# Fitting a minibinder to a C2H2-type domain, one side chain at a time

An arginine on one of the target's loops hydrogen-bonds to the binder's backbone, at a site built from strands and their neighboring loops. The target is a C2H2-type domain-containing protein from the Terrabacteria group, and its partner is a 90-residue helical minibinder.

Target sequence: MCEHCRNIQTWRKFDALKDYLACIAYIQQLAEQGEFELMAEESTCSLEKVKTEDGWADEITAHTVRCKHCGQIFTCVINTWRGSGHFKKGKG

Starting binder: NPDEEADAGLSPEQAVERIVRIIRGLIEAGLSKRGIRRQVRRLLRLAAKIDDPSAQARYAILINRLKRVDPNSPAAVRRFRRDFEEVVAQ

Computed backbone of the complex, before any changes:
Amino acid sequence: MCEHCRNIQTWRKFDALKDYLACIAYIQQLAEQGEFELMAEESTCSLEKVKTEDGWADEITAHTVRCKHCGQIFTCVINTWRGSGHFKKGKG
Amino acid sequence: NPDEEADAGLSPEQAVERIVRIIRGLIEAGLSKRGIRRQVRRLLRLAAKIDDPSAQARYAILINRLKRVDPNSPAAVRRFRRDFEEVVAQ
Repeated sequence: MCEHCRNIQTWRKFDALKDYLACIAYIQQLAEQGEFELMAEESTCSLEKVKTEDGWADEITAHTVRCKHCGQIFTCVINTWRGSGHFKKGKG
Repeated sequence: NPDEEADAGLSPEQAVERIVRIIRGLIEAGLSKRGIRRQVRRLLRLAAKIDDPSAQARYAILINRLKRVDPNSPAAVRRFRRDFEEVVAQ
């Protein structure tokens, strides 16, 4: 496992709204730090559109993050209809 | 709305089956912007019924790719068809 991926925080299961917001902010930080790529073609929308002043953009959002060093994929899925989702290693 | 009524009682498994059937039908009829636009909202509502978050993410991502396919590009159509089959195989 590459050193950049070893210390990635994951959420096996989102339990509350704060987890969704924390994960979105975390993914934005990962992309800004330059070690990870947010894959627009493997995401449902841009990060800034997930939650706005008017609420959640969609019932489902998903974002795919790729380690620039080793290519490891991590996927965030947020489902506001079921109150579910995760951020973890793997496609999907 | 007849589509919403038909979809309302579907189980998560039935929602997946309906998504696959709709997308396969679009491919077989020949992808077009009009055909895609007609189905995307319904497809996203069906994806919301999926109970496995990993599967839900894969179908939601696939449906959003469908929105962006250039149907006049044979290469884009072939790539989408391959991506669709990969998602279904999982």

All structures and binding effects here are computed, so they are informed guesses rather than measurements. Each step compares a binder mutation with the parent, the best design so far.

## Step 1: D51E

Problem: Does D51E make the binder stickier?

Solution: No, it is predicted to be about equally sticky. Both acids only graze target R82 from this binder loop, so the extra length seems to add nothing. D51 stays.

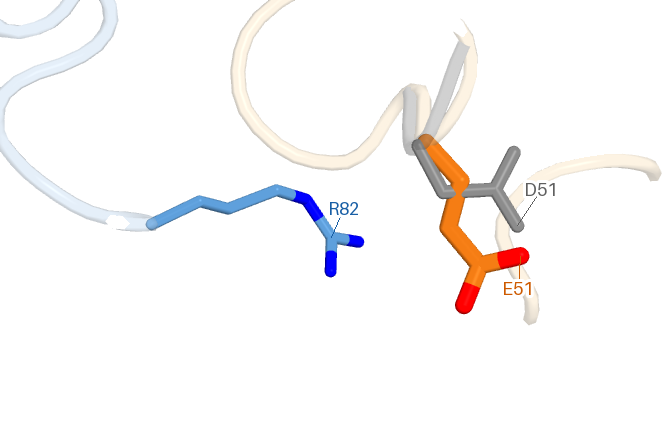
D51E beside target R82, with the old side chain gray, the new one orange and the target blue. In every panel, a dashed line is a polar contact in that particular model; the text follows the consensus of the predictions, so the two can differ.

## Step 2: K49R

Problem: If we introduce K49R, does binding go down?

Solution: No, predicted binding holds steady. In helix 3, arginine gives up lysine's packing against target W81 but keeps the backbone hydrogen bond to target R82. That packing appears dispensable. The parent keeps K49.

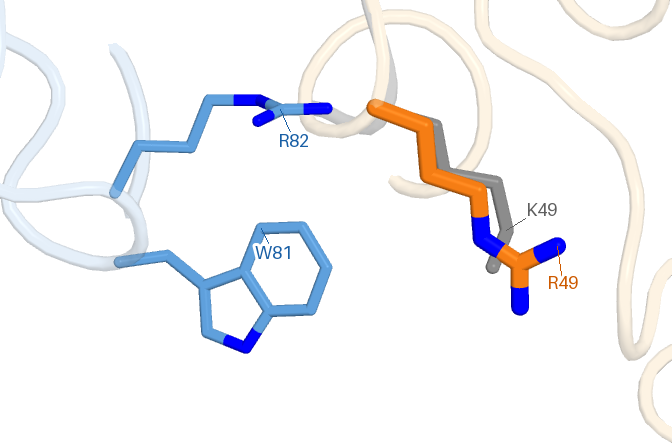
K49R with target W81 and R82.

## Step 3: S54L

Problem: Does S54L weaken binding?

Solution: Yes, it is predicted to. S54, in helix 4, rests against the target's terminal G92 and hydrogen-bonds to its backbone. Leucine lacks the necessary hydroxyl, a possible cause, though this variant has no reliable modelled complex. S54 stays.

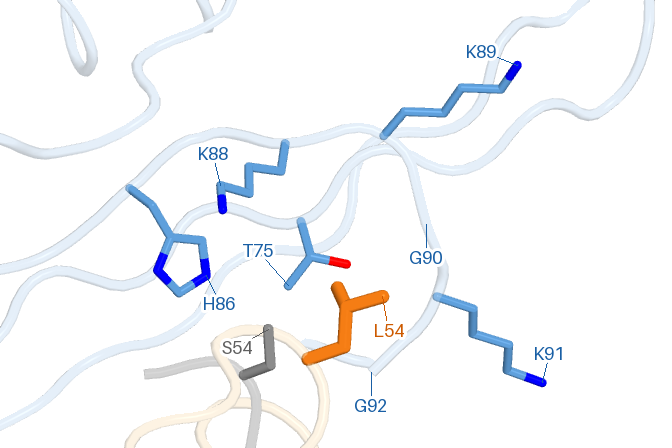
S54L with target H86, K88 and G92.

## Step 4: I61T

Problem: Is binding impaired by I61T?

Solution: Yes, severely, in the prediction. I61, in helix 4, packs against target E42 and A62. Threonine is smaller and more polar, so it probably fills that space poorly, but the variant's placement is uncertain. I61 stays.

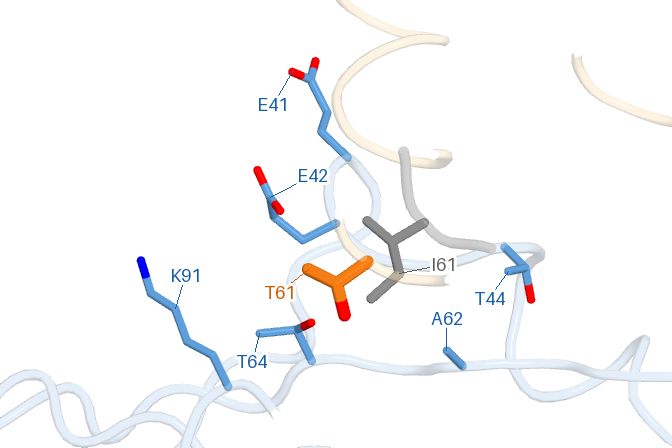
I61T with target E42, T44 and A62.

## Step 5: P53L

Problem: Is it correct to say that P53L outperforms the parent?

Solution: Yes, it is predicted to bind better. Proline, early in helix 4, only brushes target V77, G85 and H86, whereas leucine packs against target V77, S84 and G85. Covering these strands with a larger hydrophobic side chain plausibly explains the gain. Meanwhile, binder R58 gains a hydrogen bond to the target's backbone at K91, and binder R65 loses one at target E41. This variant becomes the parent.

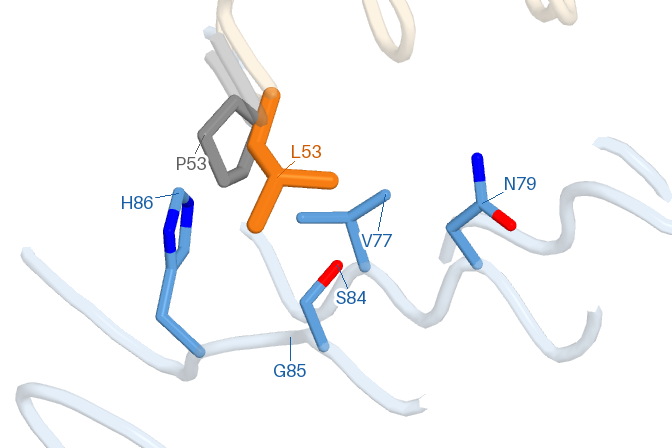
P53L with target V77, S84, G85 and H86.

## Step 6: L53Q

Problem: Does L53Q make the binder stickier?

Solution: No, it is predicted to be far less sticky. No dependable pose emerges, but polar glutamine presumably cannot replace leucine's greasy contact around target V77. L53 stays.

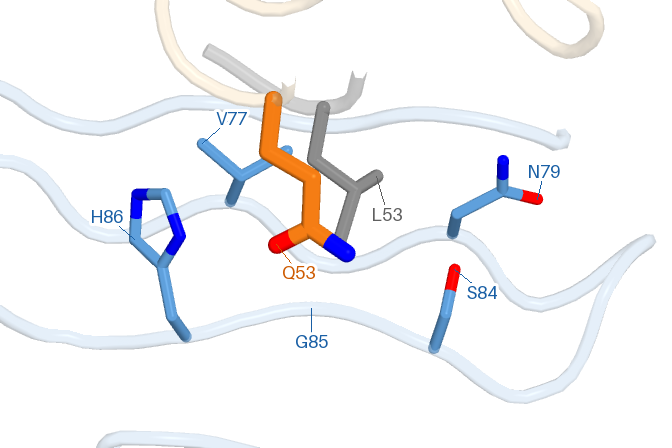
L53Q with target V77, S84 and G85.

## Step 7: Q56W

Problem: If we introduce Q56W, does binding go down?

Solution: Yes, predicted binding drops sharply. Q56, in helix 4, lies against target I60 and hydrogen-bonds to target N79. Tryptophan's rigid ring may be unable to do both jobs, though the complex is too uncertain to tell. Q56 stays.

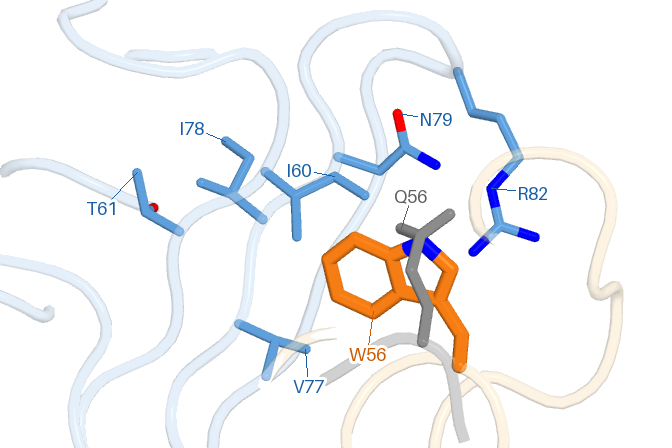
Q56W with target I60, N79 and R82.

## Step 8: D51S

Problem: Does D51S weaken binding?

Solution: No, predicted binding looks unaffected. In this parent, D51's backbone hydrogen-bonds to target R82, which serine only skims. Neither that bond nor the negative charge seems essential. D51 stays.

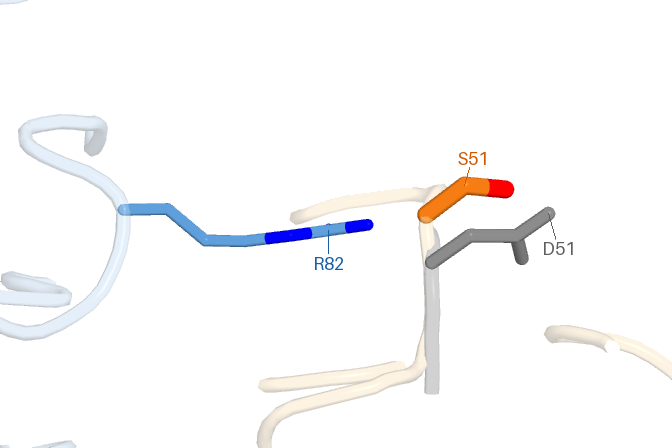
D51S beside target R82.

## Step 9: A57L

Problem: Is binding impaired by A57L?

Solution: Yes, it is predicted to be badly impaired. A57, in helix 4, tucks against target V77 and G92. The variant cannot be placed reliably, but leucine likely overfills a space suited to a methyl group. A57 stays.

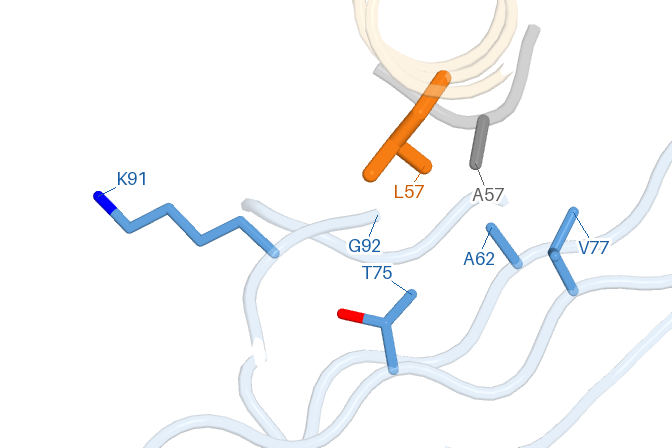
A57L with target A62, V77 and G92.

## Step 10: R68M

Problem: Is it correct to say that R68M outperforms the parent?

Solution: No, predicted performance is on par. R68, in helix 4, forms a salt bridge with target E41, while methionine makes no lasting contact. Elsewhere, binder A48 gains a backbone hydrogen bond to target N79, binder I50 loses its bond to target R82, and binder L53 loses contact with target S84. The bridge appears optional. R68 stays.

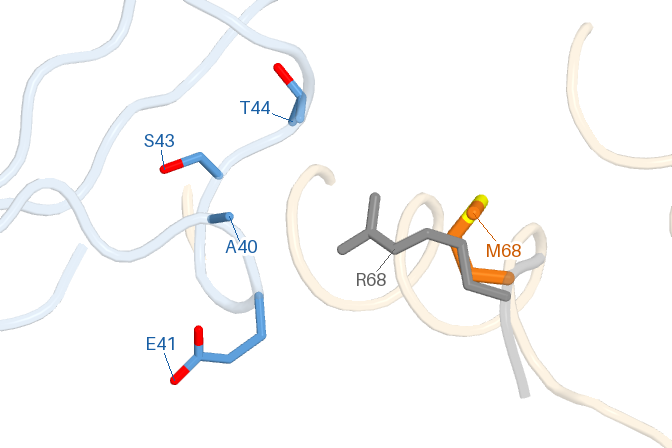
R68M with target A40, E41 and T44.

## Step 11: R65K

Problem: Does R65K make the binder stickier?

Solution: Yes, it is predicted to be stickier. At this helix 4 position, lysine keeps the salt bridge to target E42 but drops arginine's packing against target E41. Binder R68 gains a hydrogen bond to that residue's backbone, so perhaps the slimmer lysine leaves it more room. The parent is now P53L+R65K.

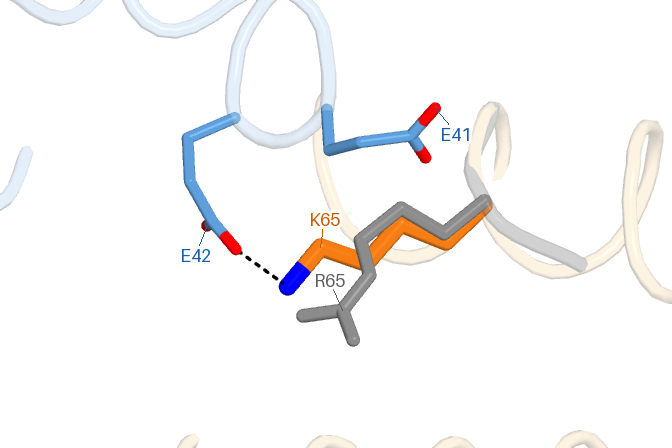
R65K with target E41 and E42.

## Step 12: K65L

Problem: If we introduce K65L, does binding go down?

Solution: Yes, predicted binding falls steeply. Leucine forfeits the bridge to target E42 and hardly reaches target E41. Other contacts shift too: binder A48 gains packing against target I60 and W81, while binder R68 loses its new hydrogen bond. The missing charge beside an acidic loop is the likeliest cause. K65 stays.

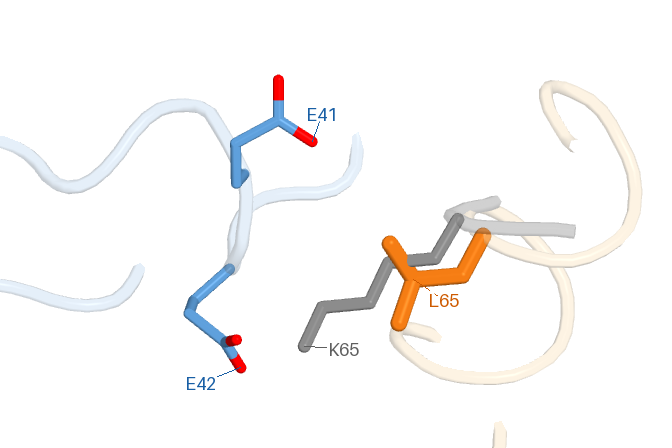
K65L with target E41 and E42.

## Step 13: Q56R

Problem: Does Q56R weaken binding?

Solution: Yes, greatly, according to the prediction. Arginine still lies against target I60, but loses the hydrogen bond to target N79 and brings positive charge near target R82. Repulsion may explain why binder A48, I50 and D51 all lose their backbone bonds to that residue. Q56 stays.

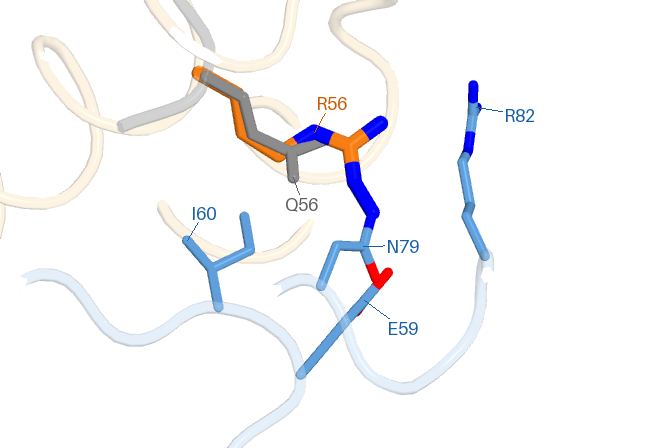
Q56R with target I60, N79 and R82.

## Step 14: R58N

Problem: Is binding impaired by R58N?

Solution: No, predicted binding is preserved. R58, in helix 4, leans on target K91 and hydrogen-bonds to its backbone. Asparagine bonds to the backbone of target G92 instead, apparently an even trade. R58 stays.

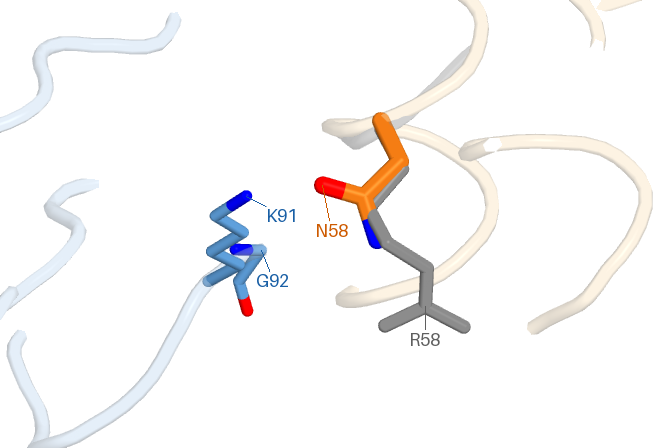
R58N with target K91 and G92.

## Step 15: S54Q

Problem: Is it correct to say that S54Q outperforms the parent?

Solution: No, it is predicted to underperform. Glutamine keeps serine's interactions with target G92 and adds packing against target K88, while binder R45 gains a salt bridge to target E59. These contacts do not explain the decline. S54 stays.

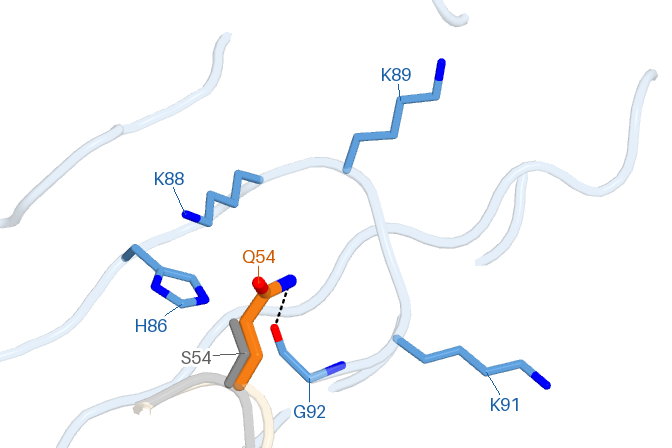
S54Q with target K88 and G92.

## Step 16: R42K

Problem: Does R42K make the binder stickier?

Solution: No, its expected grip is about the same. Neither side chain holds a contact with the target from this helix 3 position, and the charge is unchanged. R42 stays.

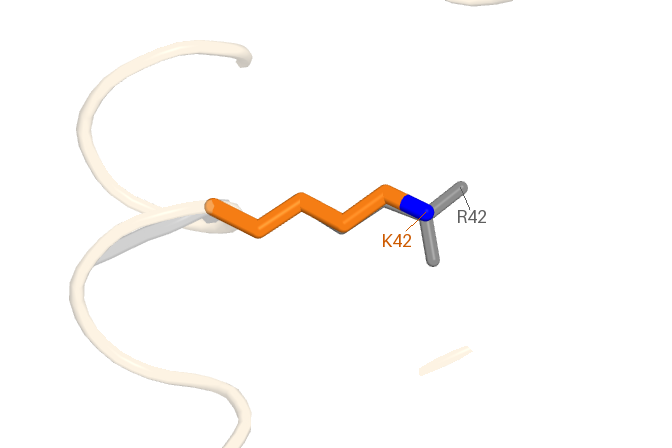
R42K on the binder, with no target residue near enough to draw.

## Step 17: I61N

Problem: If we introduce I61N, does binding go down?

Solution: Yes, predicted binding plunges. Asparagine trades packing against target E42 and A62 for hydrogen bonds to the target's backbone at E42 and T44. Binder D51 also loses its bond to target R82. Polar groups must shed water to enter an interface, and the new bonds probably cannot repay that cost and the lost packing. I61 stays.

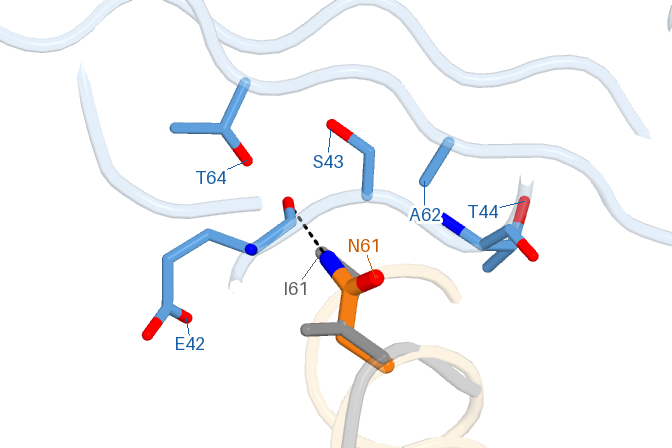
I61N with target E42, T44 and A62.

## Step 18: I61Q

Problem: Does I61Q weaken binding?

Solution: Yes, the predicted loss is large. Glutamine still packs against target A62 and hydrogen-bonds to target T64 and the backbone of target E42. Among other shifts, binder Q56 gains packing against target N79, while binder L53 loses it against target S84. As with threonine and asparagine, polarity seems a poor substitute for a hydrophobic fit. I61 stays.

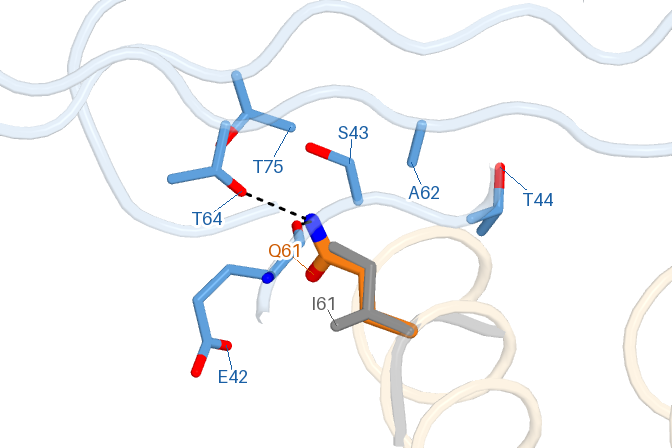
I61Q with target E42, A62 and T64.

## The resulting design

The best variant is P53L+R65K, predicted to bind far better than the start, with a confidently modelled interface.

Final binder: NPDEEADAGLSPEQAVERIVRIIRGLIEAGLSKRGIRRQVRRLLRLAAKIDDLSAQARYAILINKLKRVDPNSPAAVRRFRRDFEEVVAQ

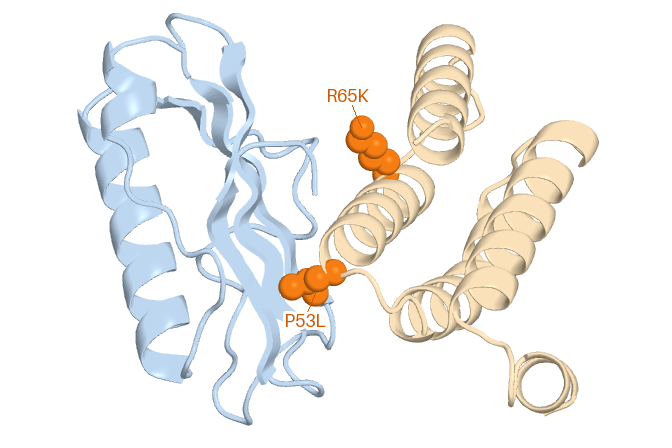
The final complex, with the target pale blue, the binder pale orange and the P53L+R65K side chains as orange spheres.

## What this target wants

The predictions favor an interface carried by binder helix 4. It needs hydrophobic side chains against the target's strands: leucine at 53 over target V77, and isoleucine at 61 against target A62. Between them, a small alanine suits position 57.

The favored polar contacts are specific. Glutamine at binder position 56 pairs with target N79, serine at 54 bonds to target G92, and lysine at 65, preferred over arginine, bridges to target E42. Binder positions 42, 49, 51, 58 and 68 tolerate the mutations tried.

For predicted binding, the things to avoid in the binder are polar side chains at 53 and 61, extra bulk at 54 and 57, a large ring or positive charge at 56, and loss of the positive charge at 65.